# Shaping a nanobody against a DUF6922 protein

The target was a DUF6922 domain-containing protein from Bacteroidales, possibly a single domain of it.

Target sequence: MTIFDEYKTYTGDSSISPSLLWEYDLSHFDWWKTRKVVVQRVIERGWLKDFYAAFNLYGGIEGFREIIKEIPYLSARDMNFVCIVFDLKKEELKCYTRKLLREQLLNS

Starting nanobody, 116 residues: EVQLQASGGGLVQAGGSLRLSCAASRSLSSFVVLGWYRQAPGKQRELVASINDYGITNYPDSVKGRFAISRDNAENTVYLQMNSLKPEDTAVYYCNTIDNTIKQFWGQGTQVTVSS

Modelled complex:
Amino acid sequence: MTIFDEYKTYTGDSSISPSLLWEYDLSHFDWWKTRKVVVQRVIERGWLKDFYAAFNLYGGIEGFREIIKEIPYLSARDMNFVCIVFDLKKEELKCYTRKLLREQLLNS
Amino acid sequence: EVQLQASGGGLVQAGGSLRLSCAASRSLSSFVVLGWYRQAPGKQRELVASINDYGITNYPDSVKGRFAISRDNAENTVYLQMNSLKPEDTAVYYCNTIDNTIKQFWGQGTQVTVSS
């Protein structure tokens, strides 16, 4: 059970809020190539409908979850959020392992 | 403007199979997601299958392993192969597409009736 249980039966119109991607020309936007940016923006500032739209684009909750793992940067707050909500461990996240490697390099 | 023409519905015995087709008026490569939904009387419309332009599929547990979505870009047609049909699969089935501006397009439904 997650806050997304209603997604399974949700068929209402939903779109990614343009304000999440305000600096991009959406008429020439490759939604798959930019999936990490889109998913990051939805995590950082999205409302429930933005999550549903991203789920539709990326193969459901499971597809969205796999993209989270590949995001190169998330704040500590957002890392905690995705781990709780999407049942992920920090060690599965590229953004976490990259942060640890950066800290190790600074201390070497 | 996108037109979607769904067909292939009908009456079938439990345990049987049907293949639904959805012909699009535009190249399938212009869509980022292709999908099928269904609605039984008195129930909400629900997702049955979707596939994106990189082949990522999404199925609810109720149909996983029994239904398969596919596409034929040369014929601009989306398919839904439905196997091991059950009476609870009885519904009107709709095809749906999402374009690169995240605009949704819907076809008219085709009735599938599964008798026990």

The target's site combined helical residues, including Tyr7, Lys8, Leu57 and Tyr58, with loops bearing Thr11, Ser14 to Ile16, Trp31, Trp32, Gly59 and Gly60. Numbering runs sequentially along each chain, without an antibody scheme.

Every structure and outcome here was computed, and none was confirmed by experiment. Each variant was compared with its parent sequence, the best design up to that point.

## 1. Positions 52 and 54

We begin in the binder's CDR2, with asparagine 52 to leucine and tyrosine 54 to glycine. Asn52 had grazed target Trp32, Leu57 and Tyr58, while Tyr54 rested against target Trp32.

With both replacements, predicted affinity fell. No reliable binding arrangement emerged. Losing the aromatic ring may have hurt, but the two effects could not be separated.

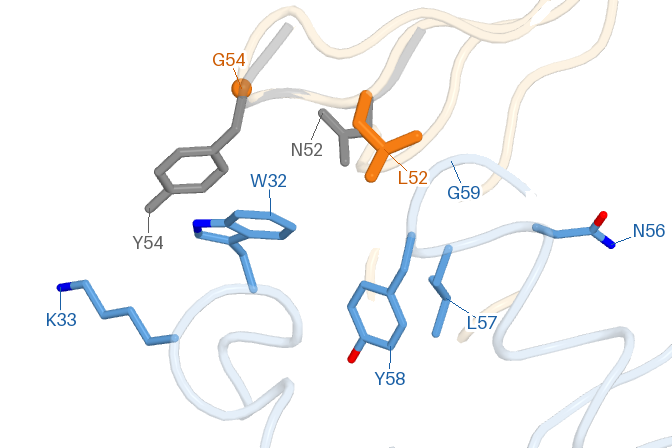
Leu52 and Gly54 overlaid on the parent's pose near target Trp32, Leu57 and Tyr58, with old side chains gray, new ones orange and target residues blue. Each close-up shows one of several predicted models, with close polar atoms joined by dashes; a bond that most other predictions lack is treated as absent in the text.

## 2. Position 54

Next came tyrosine 54 to tryptophan, at the ring that touched target Trp32.

This variant was predicted to bind more favorably, and it became the parent sequence. Trp54 reached target Trp31, Trp32, Leu57 and Tyr58, so the larger ring probably covered this hydrophobic patch more fully. Binder Val32 also met target Leu57, and binder Asn58 gained a hydrogen bond to target Tyr7.

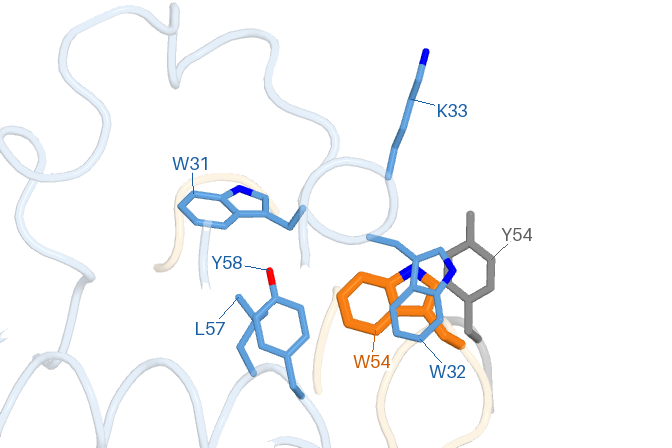
Tyrosine 54 to tryptophan, beside target Trp31, Trp32, Leu57 and Tyr58.

## 3. Position 98

In CDR3, isoleucine 98 to lysine changed a residue that only brushed target Asn56.

The computed verdict was strongly unfavorable, and the complex could not be modelled with confidence. So faint a contact hardly explained this; perhaps a charge was poorly accommodated there.

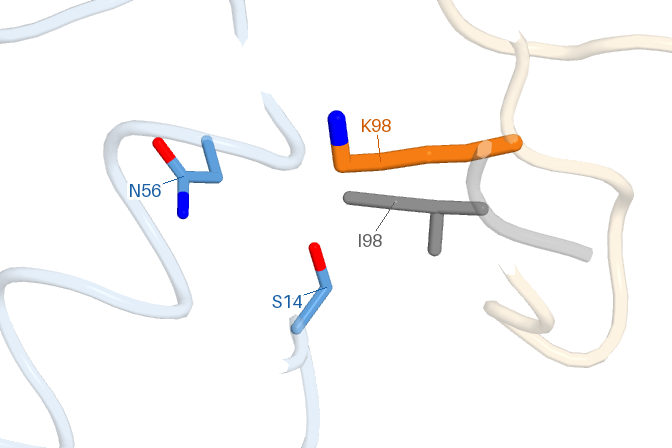
Isoleucine 98 to lysine, with target Ser14 and Asn56.

## 4. Position 58

Asparagine 58 to valine altered a CDR2 residue that hydrogen-bonded to target Tyr7 and lay against target Gly59.

The replacement was about neutral for predicted affinity, and the parent stayed. Valine kept the glycine contact without the hydrogen bond, suggesting that this bond contributed little on balance.

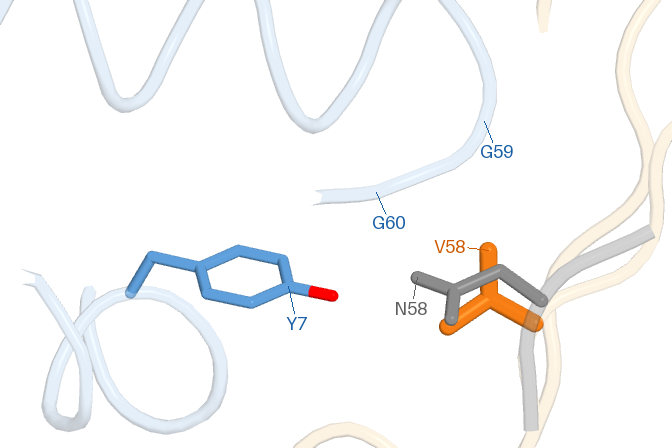
Asparagine 58 to valine, with target Tyr7, Gly59 and Gly60.

## 5. Positions 54 and 100

This variant paired tryptophan 54 to serine with asparagine 100 to valine. Trp54 had covered the hydrophobic patch, and the backbone of Asn100, in CDR3, had bonded to target Trp31.

Recognition of the target was predicted to deteriorate sharply, with no dependable pose. Serine could hardly cover what tryptophan had, though valine may have shared the blame.

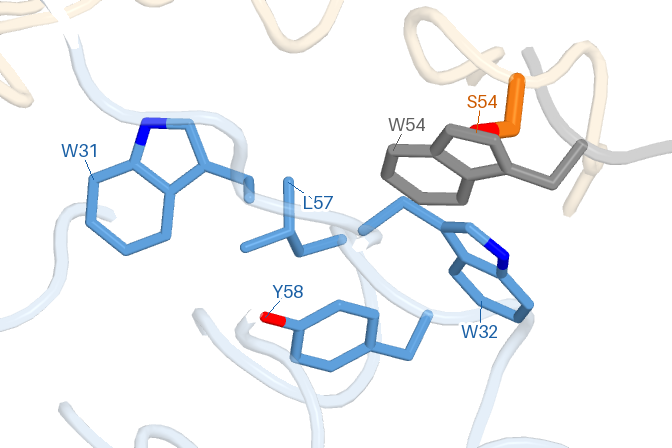
Tryptophan 54 to serine, facing target Trp31, Trp32, Leu57 and Tyr58.

## 6. Positions 52 and 102

Asparagine 52 to arginine came with isoleucine 102 to leucine. Asn52 now hydrogen-bonded to the backbone of target Leu57, and Ile102, in CDR3, sat against target Ser15, Trp31 and Leu57.

Carrying both, the nanobody was predicted to be a much weaker binder, and its placement was uncertain. Arginine may have been too long for asparagine's spot, but neither replacement was isolated.

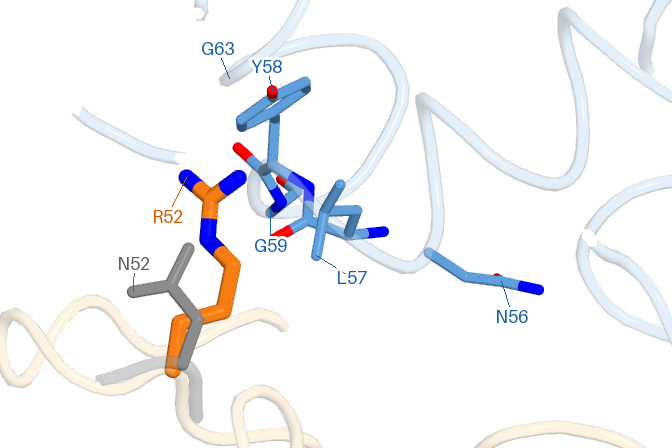
Asparagine 52 to arginine, overlaid on the parent's pose near target Asn56, Leu57 and Tyr58.

## 7. Positions 58 and 102

Here asparagine 58 to isoleucine joined isoleucine 102 to serine. The first position had touched target Tyr7 and Gly59, the second target Ser15, Trp31 and Leu57.

When both went in, predicted affinity dropped steeply, leaving no trustworthy structure. Since valine had been tolerated at 58, lost hydrophobic bulk at 102 was the likelier cause, although unproven.

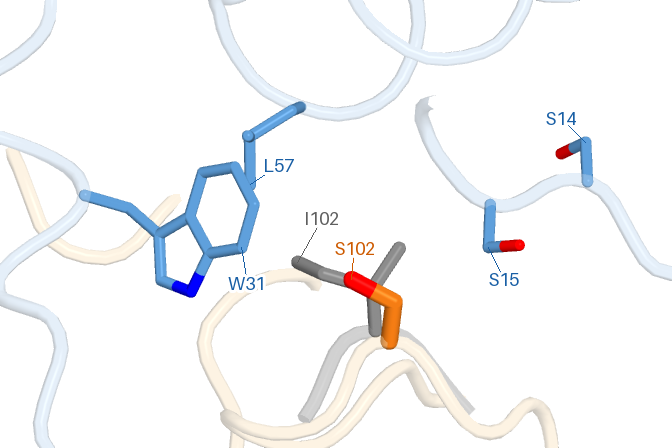
Isoleucine 102 to serine, overlaid on the parent's pose near target Ser15, Trp31 and Leu57.

## 8. Position 58

Asparagine 58 to aspartate put a negative charge on the residue touching target Tyr7 and Gly59.

The variant was predicted to bind more favorably than its parent and was carried forward. Asp58 kept both contacts and added target Gly60. A compact carboxylate may have fitted these glycines while accepting a stronger hydrogen bond from the tyrosine.

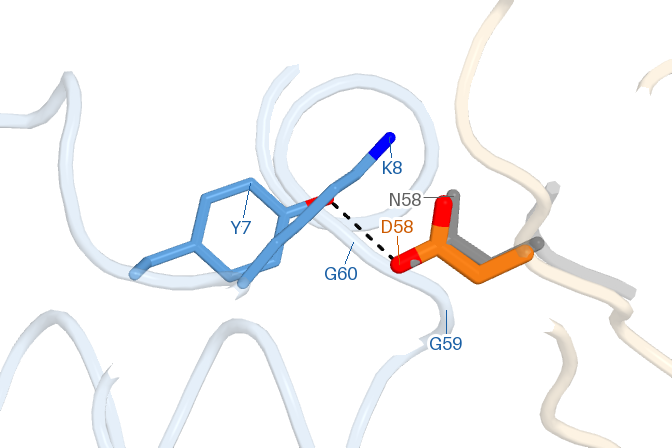
Asparagine 58 to aspartate, with target Tyr7, Lys8, Gly59 and Gly60.

## 9. Position 54

Tryptophan 54 to tyrosine restored the original ring where the binder met target Trp31, Trp32, Leu57 and Tyr58.

The prediction was strongly unfavorable. Tyrosine reached only target Trp32, and binder Val32, Ile56 and Asp58 each lost a contact. Tryptophan apparently helped seat its neighbors too.

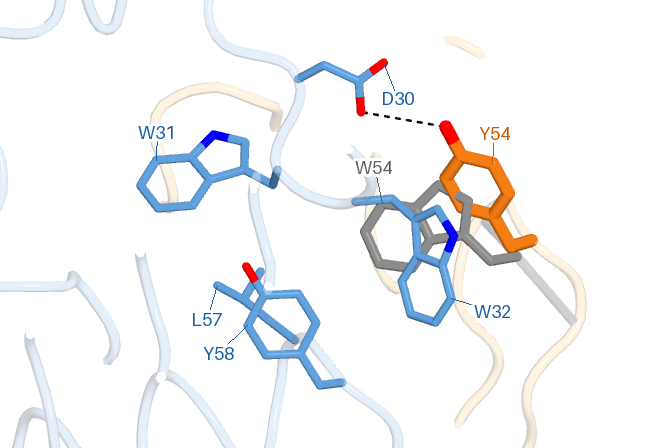
Tryptophan 54 to tyrosine, beside target Trp31, Trp32, Leu57 and Tyr58.

## 10. Positions 58 and 59

Aspartate 58 to glycine was combined with tyrosine 59 to phenylalanine. Asp58 had engaged target Tyr7, Gly59 and Gly60, whereas binder Tyr59 just skimmed target Lys8.

Together, the replacements greatly reduced predicted affinity, and no convincing complex formed. Removing the aspartate side chain was a plausible cause, but the lost hydroxyl could also have mattered.

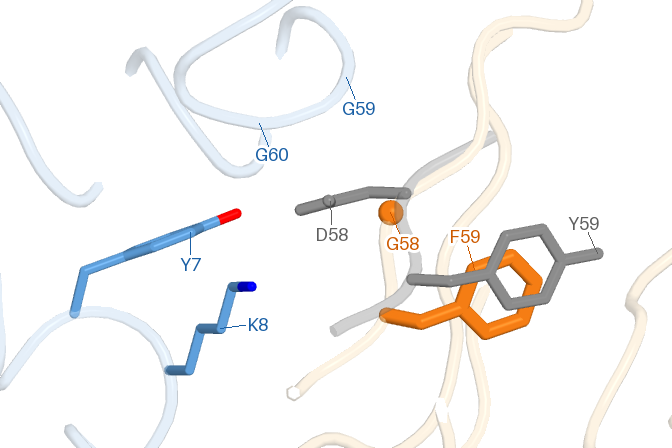
Glycine 58 and phenylalanine 59, with target Tyr7, Lys8, Gly59 and Gly60.

## 11. Position 100

Asparagine 100 to valine now came alone, at the residue whose backbone bonded to target Trp31.

Recognition was predicted to worsen. Yet that bond survived, binder Ile102 gained a backbone bond to target Ser14, and binder Gln104 bonded to the backbone of target Thr11. The contacts did not explain the decline.

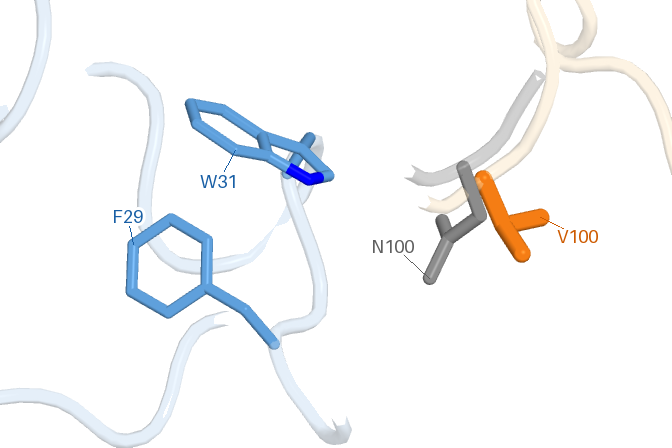
Asparagine 100 to valine, with target Phe29 and Trp31.

## 12. Position 57

Threonine 57 to tryptophan enlarged a CDR2 residue that scarcely reached target Gly59.

Carrying it, the nanobody was a weaker binder in the prediction. The ring added no contact, while binder Val32 left target Leu57 and framework Gln44 left target Thr9, perhaps reflecting a shifted fit.

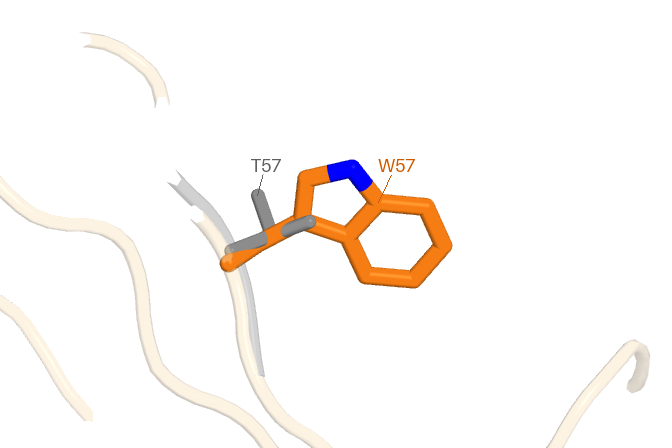
Threonine 57 to tryptophan, with no target residue close enough to draw.

## 13. Positions 56 and 102

Isoleucine 56 to glycine accompanied isoleucine 102 to leucine. In CDR2, Ile56 had leaned on target Trp32 and Gly59; Ile102 had touched target Ser15, Trp31 and Leu57.

With this pair, predicted affinity rose substantially, giving a new parent sequence. Gly56 made no steady contact. Leu102 kept isoleucine's partners, added target Ile16, and bonded through its backbone to target Ser14, while binder Gln104 bonded to the backbone of target Thr11.

Leucine's branching may have fitted better, or glycine may have relaxed CDR2, so the credit belonged to the pair. Leucine's presence here also cast suspicion on Arg52 in variant 6.

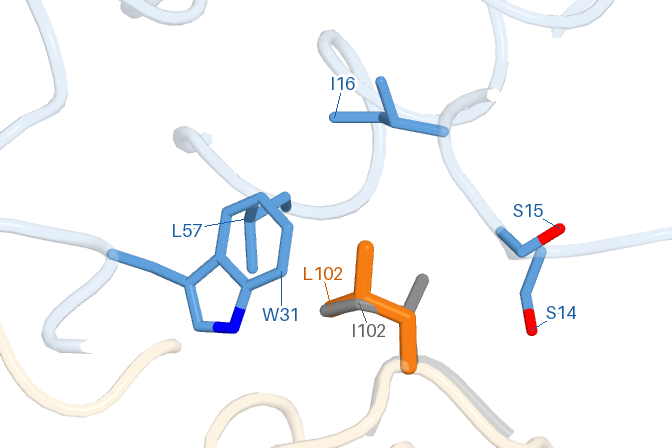
Isoleucine 102 to leucine, among target Ser14, Ser15, Ile16, Trp31 and Leu57.

## 14. Positions 58 and 102

Aspartate 58 to tyrosine came with leucine 102 to glycine. Asp58 had met target Tyr7, Gly59 and Gly60, and Leu102 had contacted target Ser14 to Ile16, Trp31 and Leu57.

The variant was predicted to bind far less favorably and found no credible position. Crowding at 58, a cavity at 102, or both could have been responsible.

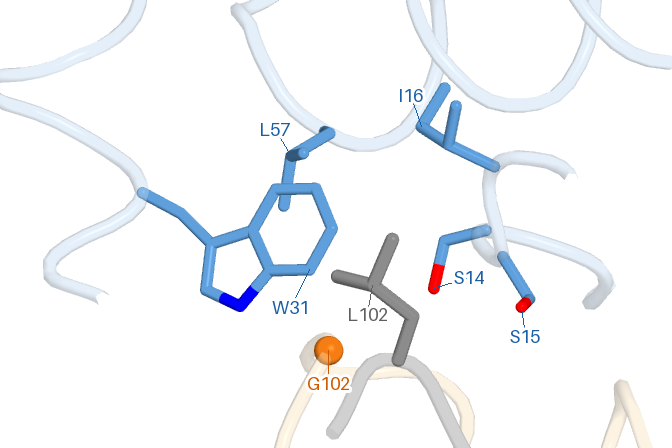
Leucine 102 to glycine, among target Ser14, Ser15, Ile16, Trp31 and Leu57.

## 15. Position 57

Threonine 57 to tryptophan returned in the newer parent, where threonine still only grazed target Gly59.

The computed effect was roughly neutral, and the parent was retained. Tryptophan again added nothing, and binder Val32 and Asp58 lost touch with target Leu57 and Gly59, respectively. The contacts left the milder outcome unexplained.

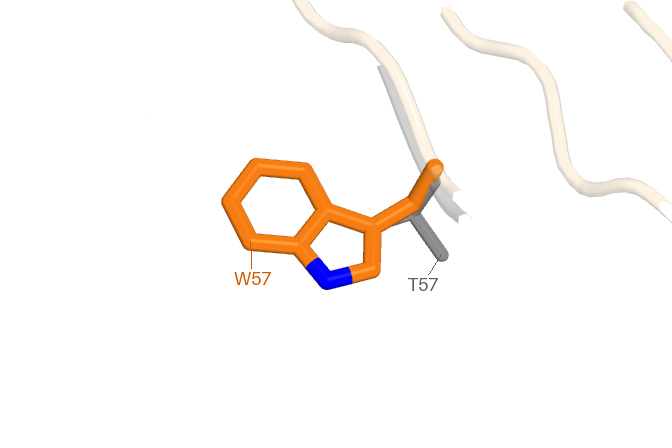
Threonine 57 to tryptophan in the newer parent, with no target residue near enough to show.

## 16. Position 58

Aspartate 58 to glutamate lengthened the acid that engaged target Tyr7, Gly59 and Gly60.

The replacement sharply reduced predicted affinity. Glutamate kept those contacts, pressed against target Tyr7 and bonded to the backbone of target Gly60, but binder Gln104 lost its bond to target Thr11. The extra length may have nudged the nanobody out of register; added local contacts did not ensure a better design.

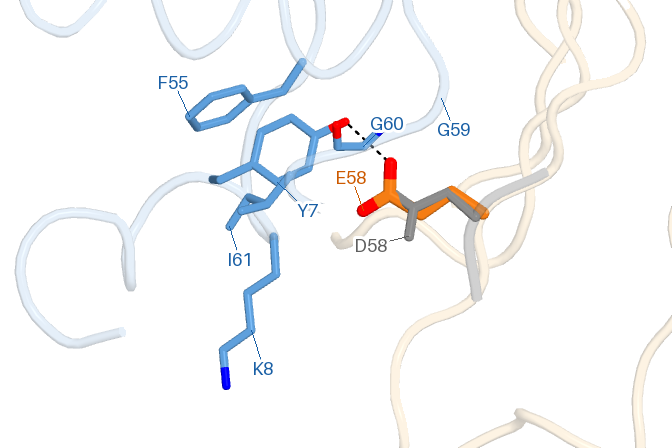
Aspartate 58 to glutamate, with target Tyr7, Lys8, Gly59 and Gly60.

## What the predictions favored

The best design was variant 13, carrying Trp54, Gly56, Asp58 and Leu102. Its interface was confidently modelled, and it was predicted to bind far better than the start.

Final sequence: EVQLQASGGGLVQAGGSLRLSCAASRSLSSFVVLGWYRQAPGKQRELVASINDWGGTDYPDSVKGRFAISRDNAENTVYLQMNSLKPEDTAVYYCNTIDNTLKQFWGQGTQVTVSS

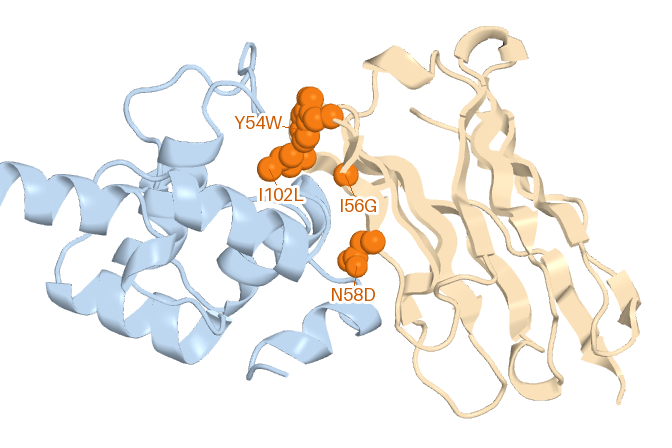
The final complex, target pale blue and binder pale orange, with side chains that differ from the start as orange spheres.

The predictions favored hydrophobic side chains around target Trp31 and Leu57: tryptophan at binder position 54, and leucine at 102 paired with glycine at 56. They favored a short acid at 58, facing target Tyr7, Gly59 and Gly60. The design retained Asn52 and Asn100, bonding to the backbones of target Leu57 and Phe29, while binder Tyr37, Arg45, Gln104 and Trp106 gathered around target Thr11.

The models argued against tyrosine at 54, glutamate at 58, lysine at 98 and valine at 100, and tryptophan at 57 offered nothing. Tiny residues at 54 or 102 and larger ones at 52 also looked risky, although those appeared only in paired replacements.